Student: What is the target?

Tutor: It is a carboxypeptidase regulatory-like domain-containing protein from a Lentimicrobiaceae bacterium. The binding site is a face of strands and adjoining loops.

Student: Here is the target sequence: MRKLRTFALSLIMLSFVSCNPIEYDMFGTIEGTVLDYGTNKPLEYVSVQLSPGGKNMTTSYDGKFIFEELDANQYSLTVQKNDYETNMKTVNVIASETSSVTITMKKKNY

And the starting antibody Fv, numbered sequentially along each chain: VH: QVQLKQSDAELVKPGASVKISCKASGYTLTRSYLHWVKQKPEQGLDWIGYIYPSVGVTKYNEKFKDKVTLTADKSSSTASMHLNSLTSEDSAVYFCKRQDDDQDYWGQGTTLTVSS VL: DILMTQSHKFMSTSVGDRVSITCKASQDIYNPLAWYQQKPGRSPKVLIYSATNRHTGVPDRFTGSGSGTDFTLTISNVQSEDLTDYFCQQHLDPRLTFGVGTKLELK

The predicted pose of the binder on its target:
Amino acid sequence: MRKLRTFALSLIMLSFVSCNPIEYDMFGTIEGTVLDYGTNKPLEYVSVQLSPGGKNMTTSYDGKFIFEELDANQYSLTVQKNDYETNMKTVNVIASETSSVTITMKKKNY
Amino acid sequence: QVQLKQSDAELVKPGASVKISCKASGYTLTRSYLHWVKQKPEQGLDWIGYIYPSVGVTKYNEKFKDKVTLTADKSSSTASMHLNSLTSEDSAVYFCKRQDDDQDYWGQGTTLTVSS
Amino acid sequence: DILMTQSHKFMSTSVGDRVSITCKASQDIYNPLAWYQQKPGRSPKVLIYSATNRHTGVPDRFTGSGSGTDFTLTISNVQSEDLTDYFCQQHLDPRLTFGVGTKLELK
């Protein structure tokens, strides 16, 4: 009577720490560009205020801005620049998505 | 995230030129404006100008435009302010600063003394 | 240029008191306004950004208020280390402008 020992199969240690998407870790992003209404050229140094949350940033030389790590929500973007009319835009943020917006600003009349 | 380290204090003679450097760490933040500000003892702060380092675009206060040249070297993350034709009126502490509301950073300041 | 006016160069107070430092803009700047503390020989330290938001690590006794043209930095329960210089700055326009500062002194 022959006794054959079966070799144990290699167990793959499954680590789910880095491979498990969890809803609480999934934030949304807003990115956008601010343009002059009349020229369609990018506007630098525009103050962009995000509400709710109180985040604020200034547009780069190419008129771009970005807000990362946002909870899914409806946000209001208020844009302000000296000699321009203030503008506002509403953006819906969805988890794990980037919401892209374009905002125009008109110069104030003399 | 960004730390701004400025070059050491300078003692120079009238008529000379000087370069004050500002090195950013927390690298890749070339998407922010870098401002330069002058402070004389017991006086207010004067805005000199800004540079946007990624493309080298500058803006100057008219009062400094013939005195100052702003440059940036992206590879070393270093911005520089060159002051020419120094006089005693140029003796001051000079700051570089990043201007973003929640990431407002100042360099430690560079004291310039123009001794006549 | 957008002028920033601090009407008092000096203010006297006592430890434990409440003091308010004012800053006026020459035009409506909405809320791109910062408050700084500066001790002798040091670089400015941001206390308040966007007129009302306390910067990380700033004690609760520092409060910013106002919008538009009239802004206030209030220090409640003044501590001895608070007896130094304070100034405002606007950045609605990239040509930054600063208040001349208010030095807080012991009464």
């Amino acid at each position: 009577m022959r006794k054959l020992r079966t070799f144990a199969l290699s167990l793959i240690m499954l680590s789910f720490v880095s491979c498990n998407p969890i809803e609480y870790d999934m934030f949304g992003t807003i990115e956008g560009t601010v343009l002059d209404y009349g020229t369609n050229k990018p506007l630098e140094y525009v103050s962009v205020q995000l509400s709710p949350g109180g985040k604020n940033m200034t547009t780069s030389y190419d008129g771009k801005f970005i807000f990362e790590e946002l909870d899914a929500n409806q946000y209001s973007l208020t844009v302000q620049k000296n000699d321009y009319e203030t503008n506002m835009k509403t953006v819906n943020v969805i988890a794990s998505e980037t919401s892209s917006v374009t905002i125009t600003m008109k110069k104030k009349n003399y | 995230q960004v730390q701004l380290k400025q070059s050491d204090a300078e003692l120079v003679k009238p008529g000379a030129s000087v370069k004050i450097s500002c090195k950013a760490s927390g690298y890749t933040l070339t998407r922010s404006y870098l401002h330069w500000v002058k402070q004389k003892p017991e006086q207010g702060l004067d805005w000199i100008g800004y540079i946007y380092p990624s493309v080298g675009v500058t803006k100057y206060n008219e009062k400094f435009k013939d005195k100052v040249t702003l440059t940036a070297d992206k590879s070393s993350s270093t911005a520089s302010m060159h002051l020419n034709s120094l006089t005693s009126e140029d003796s001051a502490v000079y700051f570089c600063k990043r201007q973003d509301d929640d990431q407002d950073y100042w360099g430690q300041g560079t004291t310039l003394t123009v001794s006549s | 240029d957008i002028l920033m006016t601090q009407s008092h160069k000096f203010m006297s107070t006592s430890v434990g008191d409440r003091v308010s430092i004012t800053c006026k803009a020459s035009q409506d700047i909405y809320n791109p306004l910062a408050w700084y503390q500066q001790k002798p020989g040091r670089s400015p330290k941001v206390l308040i950004y966007s007129a009302t938001n306390r910067h990380t690590g700033v004690p609760d006794r520092f409060t910013g208020s106002g919008s538009g043209t009239d802004f206030t930095l209030t220090i409640s329960n003044v501590q001895s280390e608070d007896l130094t210089d304070y100034f405002c700055q606007q950045h609605l326009d990239p040509r930054l402008t600063f208040g001349v500062g208010t030095k807080l002194e012991l009464k």

How certain are the effects we discuss?

Tutor: Every structure and outcome is a model's prediction, plausible but untested by experiment.

Student: The first mutant has heavy Arg31→Ser, light Gln27→Ser and light Arg95→Leu. How does it fare?

Tutor: It scores below the start. Light Gln27 hydrogen-bonds to target Asn82, which the shorter serine fails to do, and light Asp93 loses its bond there too. Both arginines make only glancing contacts, so losing hold of Asn82 may be the larger cost.

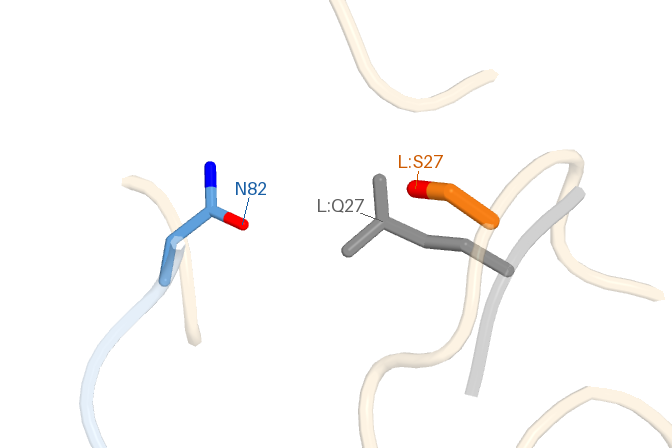
Light Gln27→Ser near target Asn82, with the old side chain gray, the new one orange and target residues blue. Dashes in these pictures mark polar contacts in a single prediction; the discussion ignores those that don't recur across predictions.

Student: What about heavy Val57→Glu with heavy Asp101→Asn?

Tutor: That scores far below the start. Heavy Asp101 hydrogen-bonds to target Asn56, while heavy Val57 has no stable contact. The model cannot place the mutant reliably, so its contacts offer no explanation.

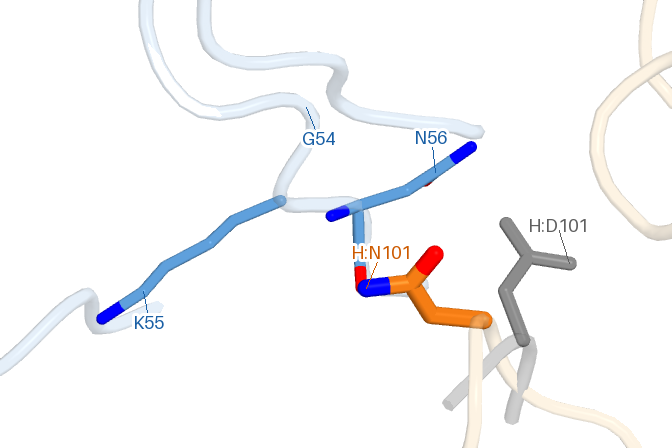
Heavy Asp101→Asn beside target Gly54, Lys55 and Asn56.

Student: And heavy Tyr50→Phe, light Ser50→Asn and light Arg95→Leu?

Tutor: They score below the start, with an uncertain placement. Phenylalanine lacks the hydroxyl that heavy Tyr50 offers target Glu44, and light Ser50's bond to target Asn56 is also at risk.

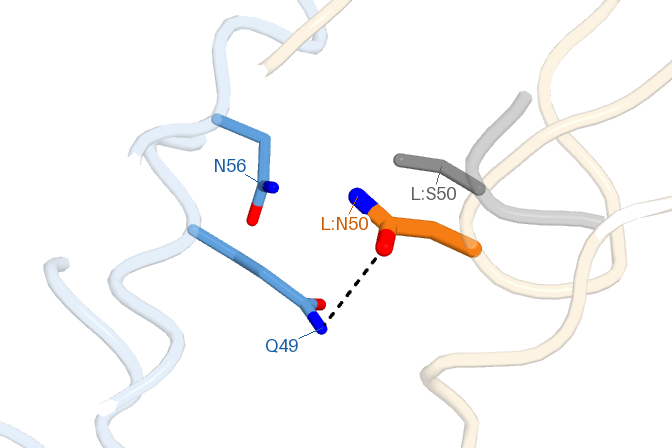
Light Ser50→Asn near target Gln49 and Asn56.

Student: What happens with heavy Val57→Pro and heavy Asp100→Asn?

Tutor: This mutant scores above the start and becomes the running best. In heavy CDR2, the proline ring rests against target Tyr61, a new nonpolar contact that may explain the gain. Heavy residue 100 only grazes target Thr58, before and after.

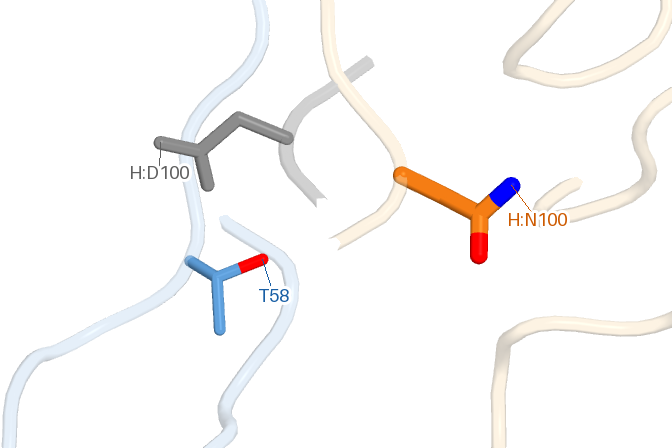
Heavy Asp100→Asn beside target Thr58.

Student: With those carried forward, what do light Tyr30→Asn, Pro32→Phe and Leu92→Phe do?

Tutor: The trio scores below the running best. Light Asn30 bonds to target Gln49 and Gln80, giving up the tyrosine's bond to target Thr86. Both phenylalanines meet target Ser47, but light residue 92 leaves target Lys81 and Asn82, and light Asn31 loses target Gln49. The new contacts apparently don't repay these losses.

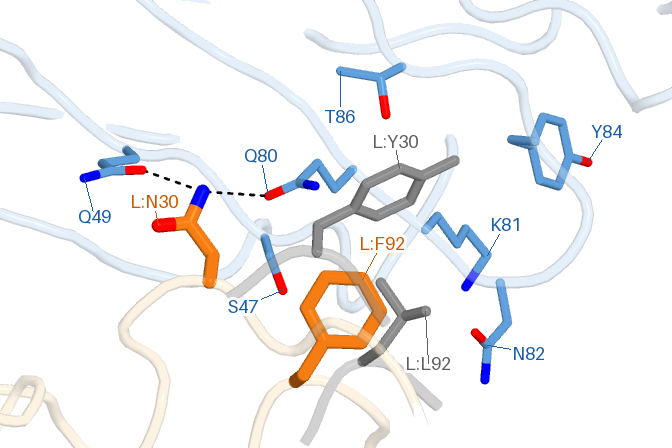
Light Leu92→Phe and Tyr30→Asn among target Ser47, Gln49, Gln80, Asn82 and Thr86.

Student: How about heavy Pro57→Asp with light Tyr30→Asp, Leu92→Phe and Leu96→Glu?

Tutor: The result scores far below the running best. No dependable pose emerges, but three new acids replace largely nonpolar side chains facing target Tyr61, Gln80 and Tyr45, and burying charge is generally costly.

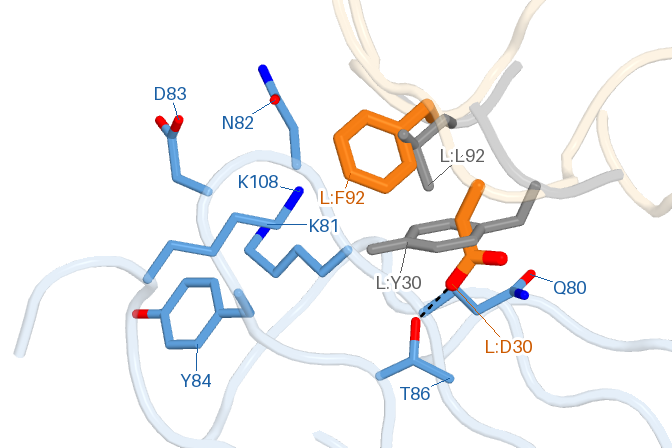
Light Leu92→Phe and Tyr30→Asp near target Gln80, Lys81, Asn82 and Thr86.

Student: Suppose we take light Tyr30→Thr, Asn31→Ser and Leu92→Glu?

Tutor: That also scores far below the running best, and its placement is unclear. The shorter light CDR1 side chains may fall short of target Thr86 and Gln49, while glutamate puts charge where leucine lies along target Gln80, Lys81 and Asn82.

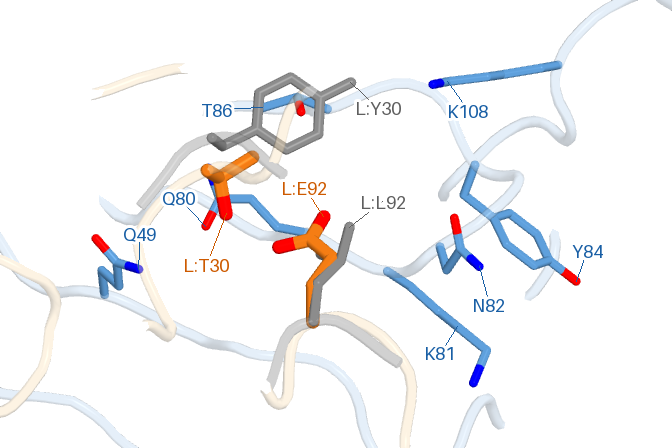
Light Leu92→Glu and Tyr30→Thr, overlaid on the earlier pose, near target Gln80, Lys81, Asn82 and Thr86.

Student: What of heavy Pro57→Gln with light Tyr30→Trp, Asn53→Gly and Pro94→Gln?

Tutor: Together they score far below the running best. The prolines lean on target Tyr61 and Tyr45, and tryptophan lacks the hydroxyl that reaches target Thr86. Without a trustworthy pose, no single change can be blamed.

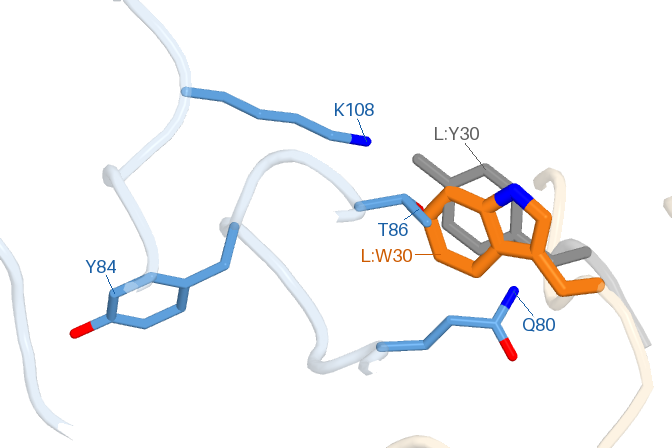
Light Tyr30→Trp near target Gln80, Tyr84, Thr86 and Lys108.

Student: And heavy Pro57→Ile with light Ser50→Asp and Leu92→Tyr?

Tutor: Again the mutant scores far below the running best, with no settled pose. Tyrosine may be too bulky for leucine's place beside target Gln80 to Asn82, though the lost proline or the new charge near target Asn56 could matter too.

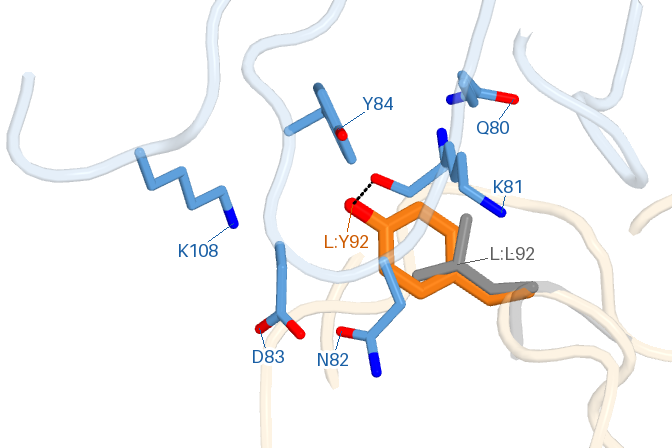
Light Leu92→Tyr beside target Gln80, Lys81 and Asn82.

Student: Where do heavy Tyr52→Leu and Gln99→Phe, with light Asn31→Gln and Tyr49→Leu, land?

Tutor: They score below the running best. Heavy Leu52 keeps target Tyr61 but loses Ser60, and light Gln31 misses the bond to target Gln49. Heavy Phe99 only skims the surface, and light Leu49 loses touch. A new salt bridge from heavy Arg31 to target Asp62 seems insufficient compensation.

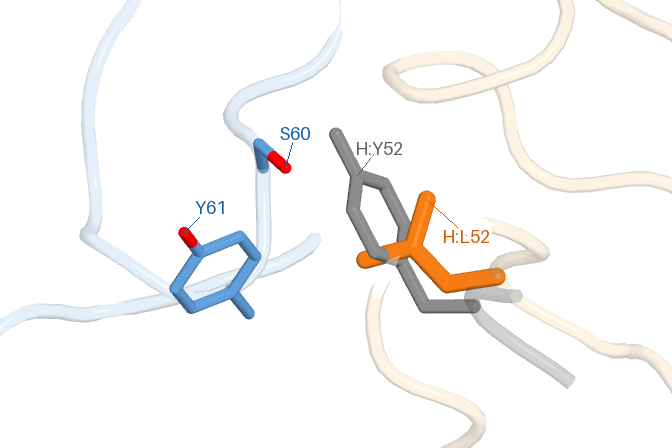
Heavy Tyr52→Leu beside target Ser60 and Tyr61.

Student: What comes of heavy Tyr33→Ser and Tyr52→Asp with light Tyr30→Phe and Leu96→Met?

Tutor: This one scores far below the running best and cannot be placed with confidence. Heavy Tyr33 bonds to target Glu44 and covers Tyr45 and Thr58, while heavy Tyr52 covers target Ser60 and Tyr61. Small polar replacements probably leave that surface bare.

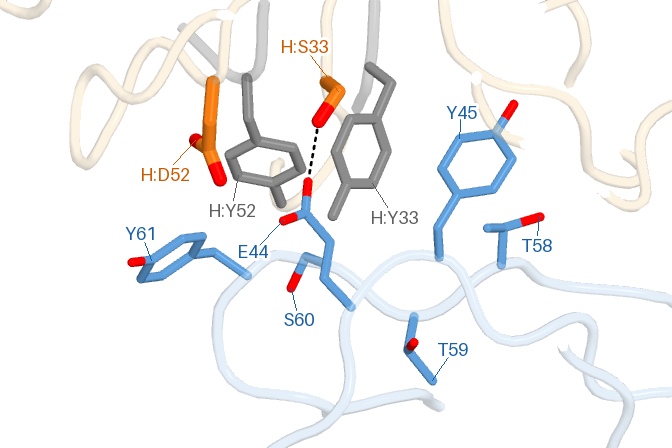
Heavy Tyr33→Ser and Tyr52→Asp facing target Glu44, Tyr45, Thr58, Ser60 and Tyr61.

Student: And just heavy Tyr33→Ile and Tyr52→His?

Tutor: The pair scores far below the running best. The pose is doubtful, but with nothing else changed, at least one of these tyrosines appears important for covering the target strand around Thr58 and Ser60.

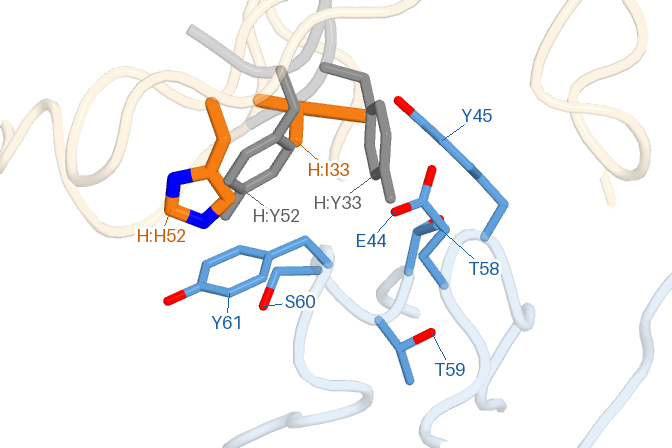
Heavy Tyr33→Ile and Tyr52→His facing target Tyr45, Thr58, Ser60 and Tyr61.

Student: What do light Leu92→Tyr and Asp93→Asn give?

Tutor: They give a mutant that scores far below the running best, again without a reliable pose. Both original light CDR3 residues touch target Asn82, the aspartate through a hydrogen bond. Every replacement of light Leu92 so far fares poorly, though always alongside other changes.

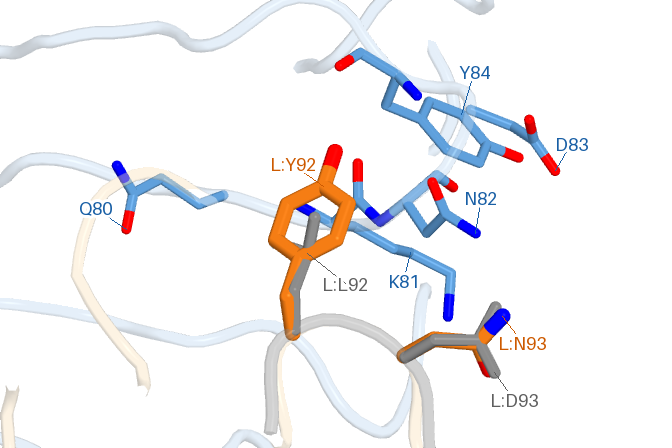
Light Leu92→Tyr and Asp93→Asn, overlaid on the earlier pose, near target Gln80, Lys81 and Asn82.

Student: How about heavy Tyr52→Asn with light Pro32→His, Ser50→Thr and Asp93→Ser?

Tutor: It scores far below the running best. The changes remove the ring on target Tyr61, the proline against Gln80 and the aspartate bonded to Asn82. The placement is too uncertain to separate their effects.

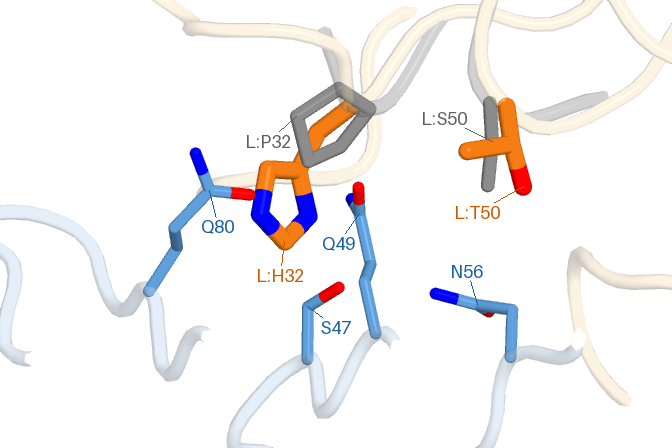
Light Pro32→His and Ser50→Thr, overlaid on the earlier pose, near target Ser47, Gln49, Asn56 and Gln80.

Student: What about heavy Tyr52→Phe and Val55→Thr with light Pro32→Leu?

Tutor: This mutant scores far above the running best and replaces it. Heavy Phe52 still covers target Ser60 and Tyr61, suggesting that the ring matters more than the hydroxyl. Heavy Thr55 adds contact with target Tyr61, and light Leu32 sits on target Ser47, where proline met Gln80. Light Leu92 and Asp93 each lose some packing, and the credit cannot be divided among the changes.

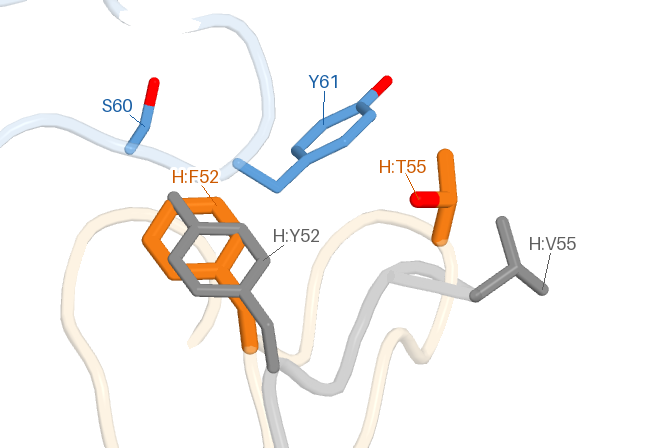
Heavy Tyr52→Phe and Val55→Thr beside target Ser60 and Tyr61.

Student: On that background, what about heavy Thr55→Asp and Asp101→Glu with light Tyr49→Trp and Pro94→His?

Tutor: The combination scores far below the running best. Heavy Asp55 loses target Tyr61, and heavy Tyr50 loses target Tyr45, which light His94 still touches. Yet heavy Glu101 and light Trp49 both gain contact around target Asn56, so the contacts hardly explain such a drop.

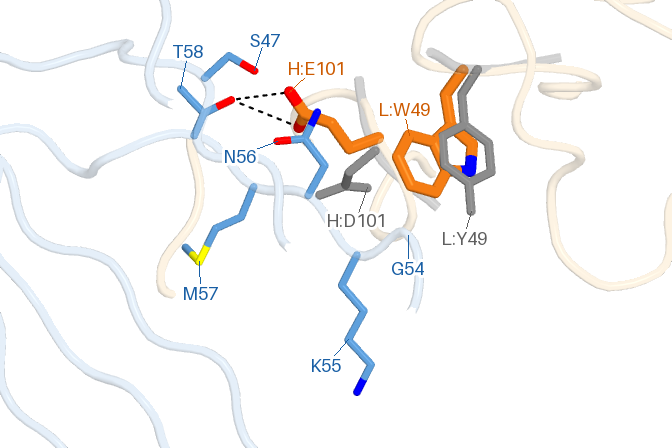
Heavy Asp101→Glu and light Tyr49→Trp near target Lys55, Asn56 and Met57.

Student: And heavy Pro53→Leu, Asn100→Met and Asp101→Gly with light Pro94→Asp?

Tutor: That scores above the running best and takes its place. In heavy CDR3, Met100 lies against target Thr58, the Gly101 backbone bonds to it, and Asp102 now bonds to the backbone of target Asn56. Glycine's flexibility may let the loop settle along the strand. Heavy Leu53 makes no stable contact. Light Asp94 keeps target Tyr45 but sits near the like-charged Glu44, and light Ser50 and Asp93 lose hydrogen bonds.

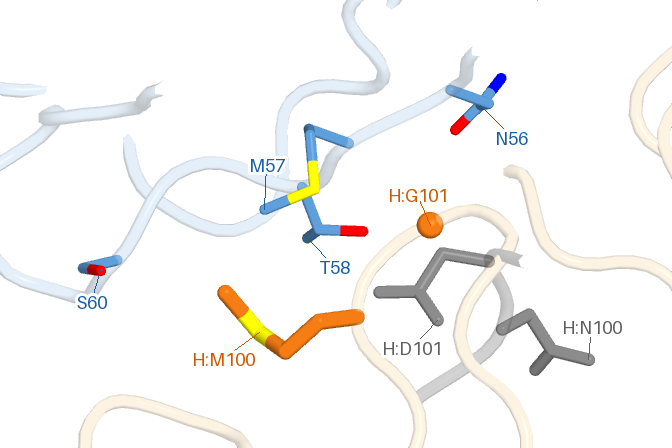
Heavy Asn100→Met and Asp101→Gly, with the old binder overlaid on the new pose, near target Asn56, Met57 and Thr58.

Student: Which design is best overall?

Tutor: That last mutant, which scores far above the start and has a confidently predicted interface. It carries heavy Tyr52→Phe, Pro53→Leu, Val55→Thr, Val57→Pro, Asp100→Met and Asp101→Gly, plus light Pro32→Leu and Pro94→Asp.

Its sequence is: VH: QVQLKQSDAELVKPGASVKISCKASGYTLTRSYLHWVKQKPEQGLDWIGYIFLSTGPTKYNEKFKDKVTLTADKSSSTASMHLNSLTSEDSAVYFCKRQMGDQDYWGQGTTLTVSS VL: DILMTQSHKFMSTSVGDRVSITCKASQDIYNLLAWYQQKPGRSPKVLIYSATNRHTGVPDRFTGSGSGTDFTLTISNVQSEDLTDYFCQQHLDDRLTFGVGTKLELK

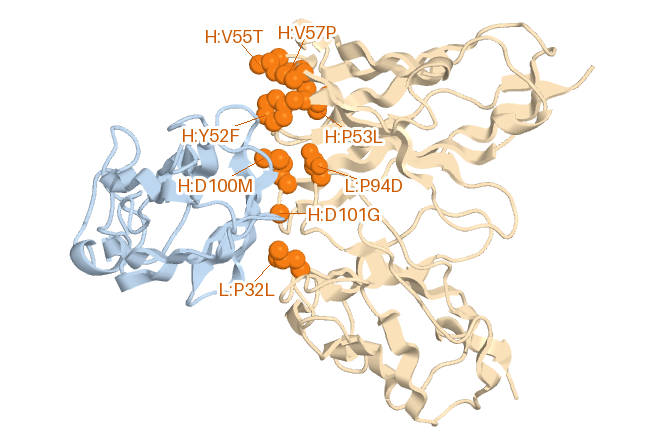
The final complex, with the target pale blue, the binder pale orange and side chains that differ from the start as orange spheres.

Student: So what does this target want from a binder?

Tutor: The predictions favor rings around target Tyr45, Ser60 and Tyr61: heavy Tyr33, His35, Phe52 and Pro57, with heavy Tyr50's hydroxyl reaching target Glu44. Along target Asn56 to Thr58, they favor heavy Met100 for packing, and Gly101 and Asp102 for backbone hydrogen bonds.

On the light chain, they favor leucines at 32 and 92, Tyr30 against target Gln80, and the amides of Gln27 and Asn31 bonding to target Asn82 and Gln49. They disfavor stripping the heavy-chain aromatics, placing acids at heavy 55 or 57, and replacing light Tyr30 or Leu92. Since the changes come in groups, each preference remains an inference.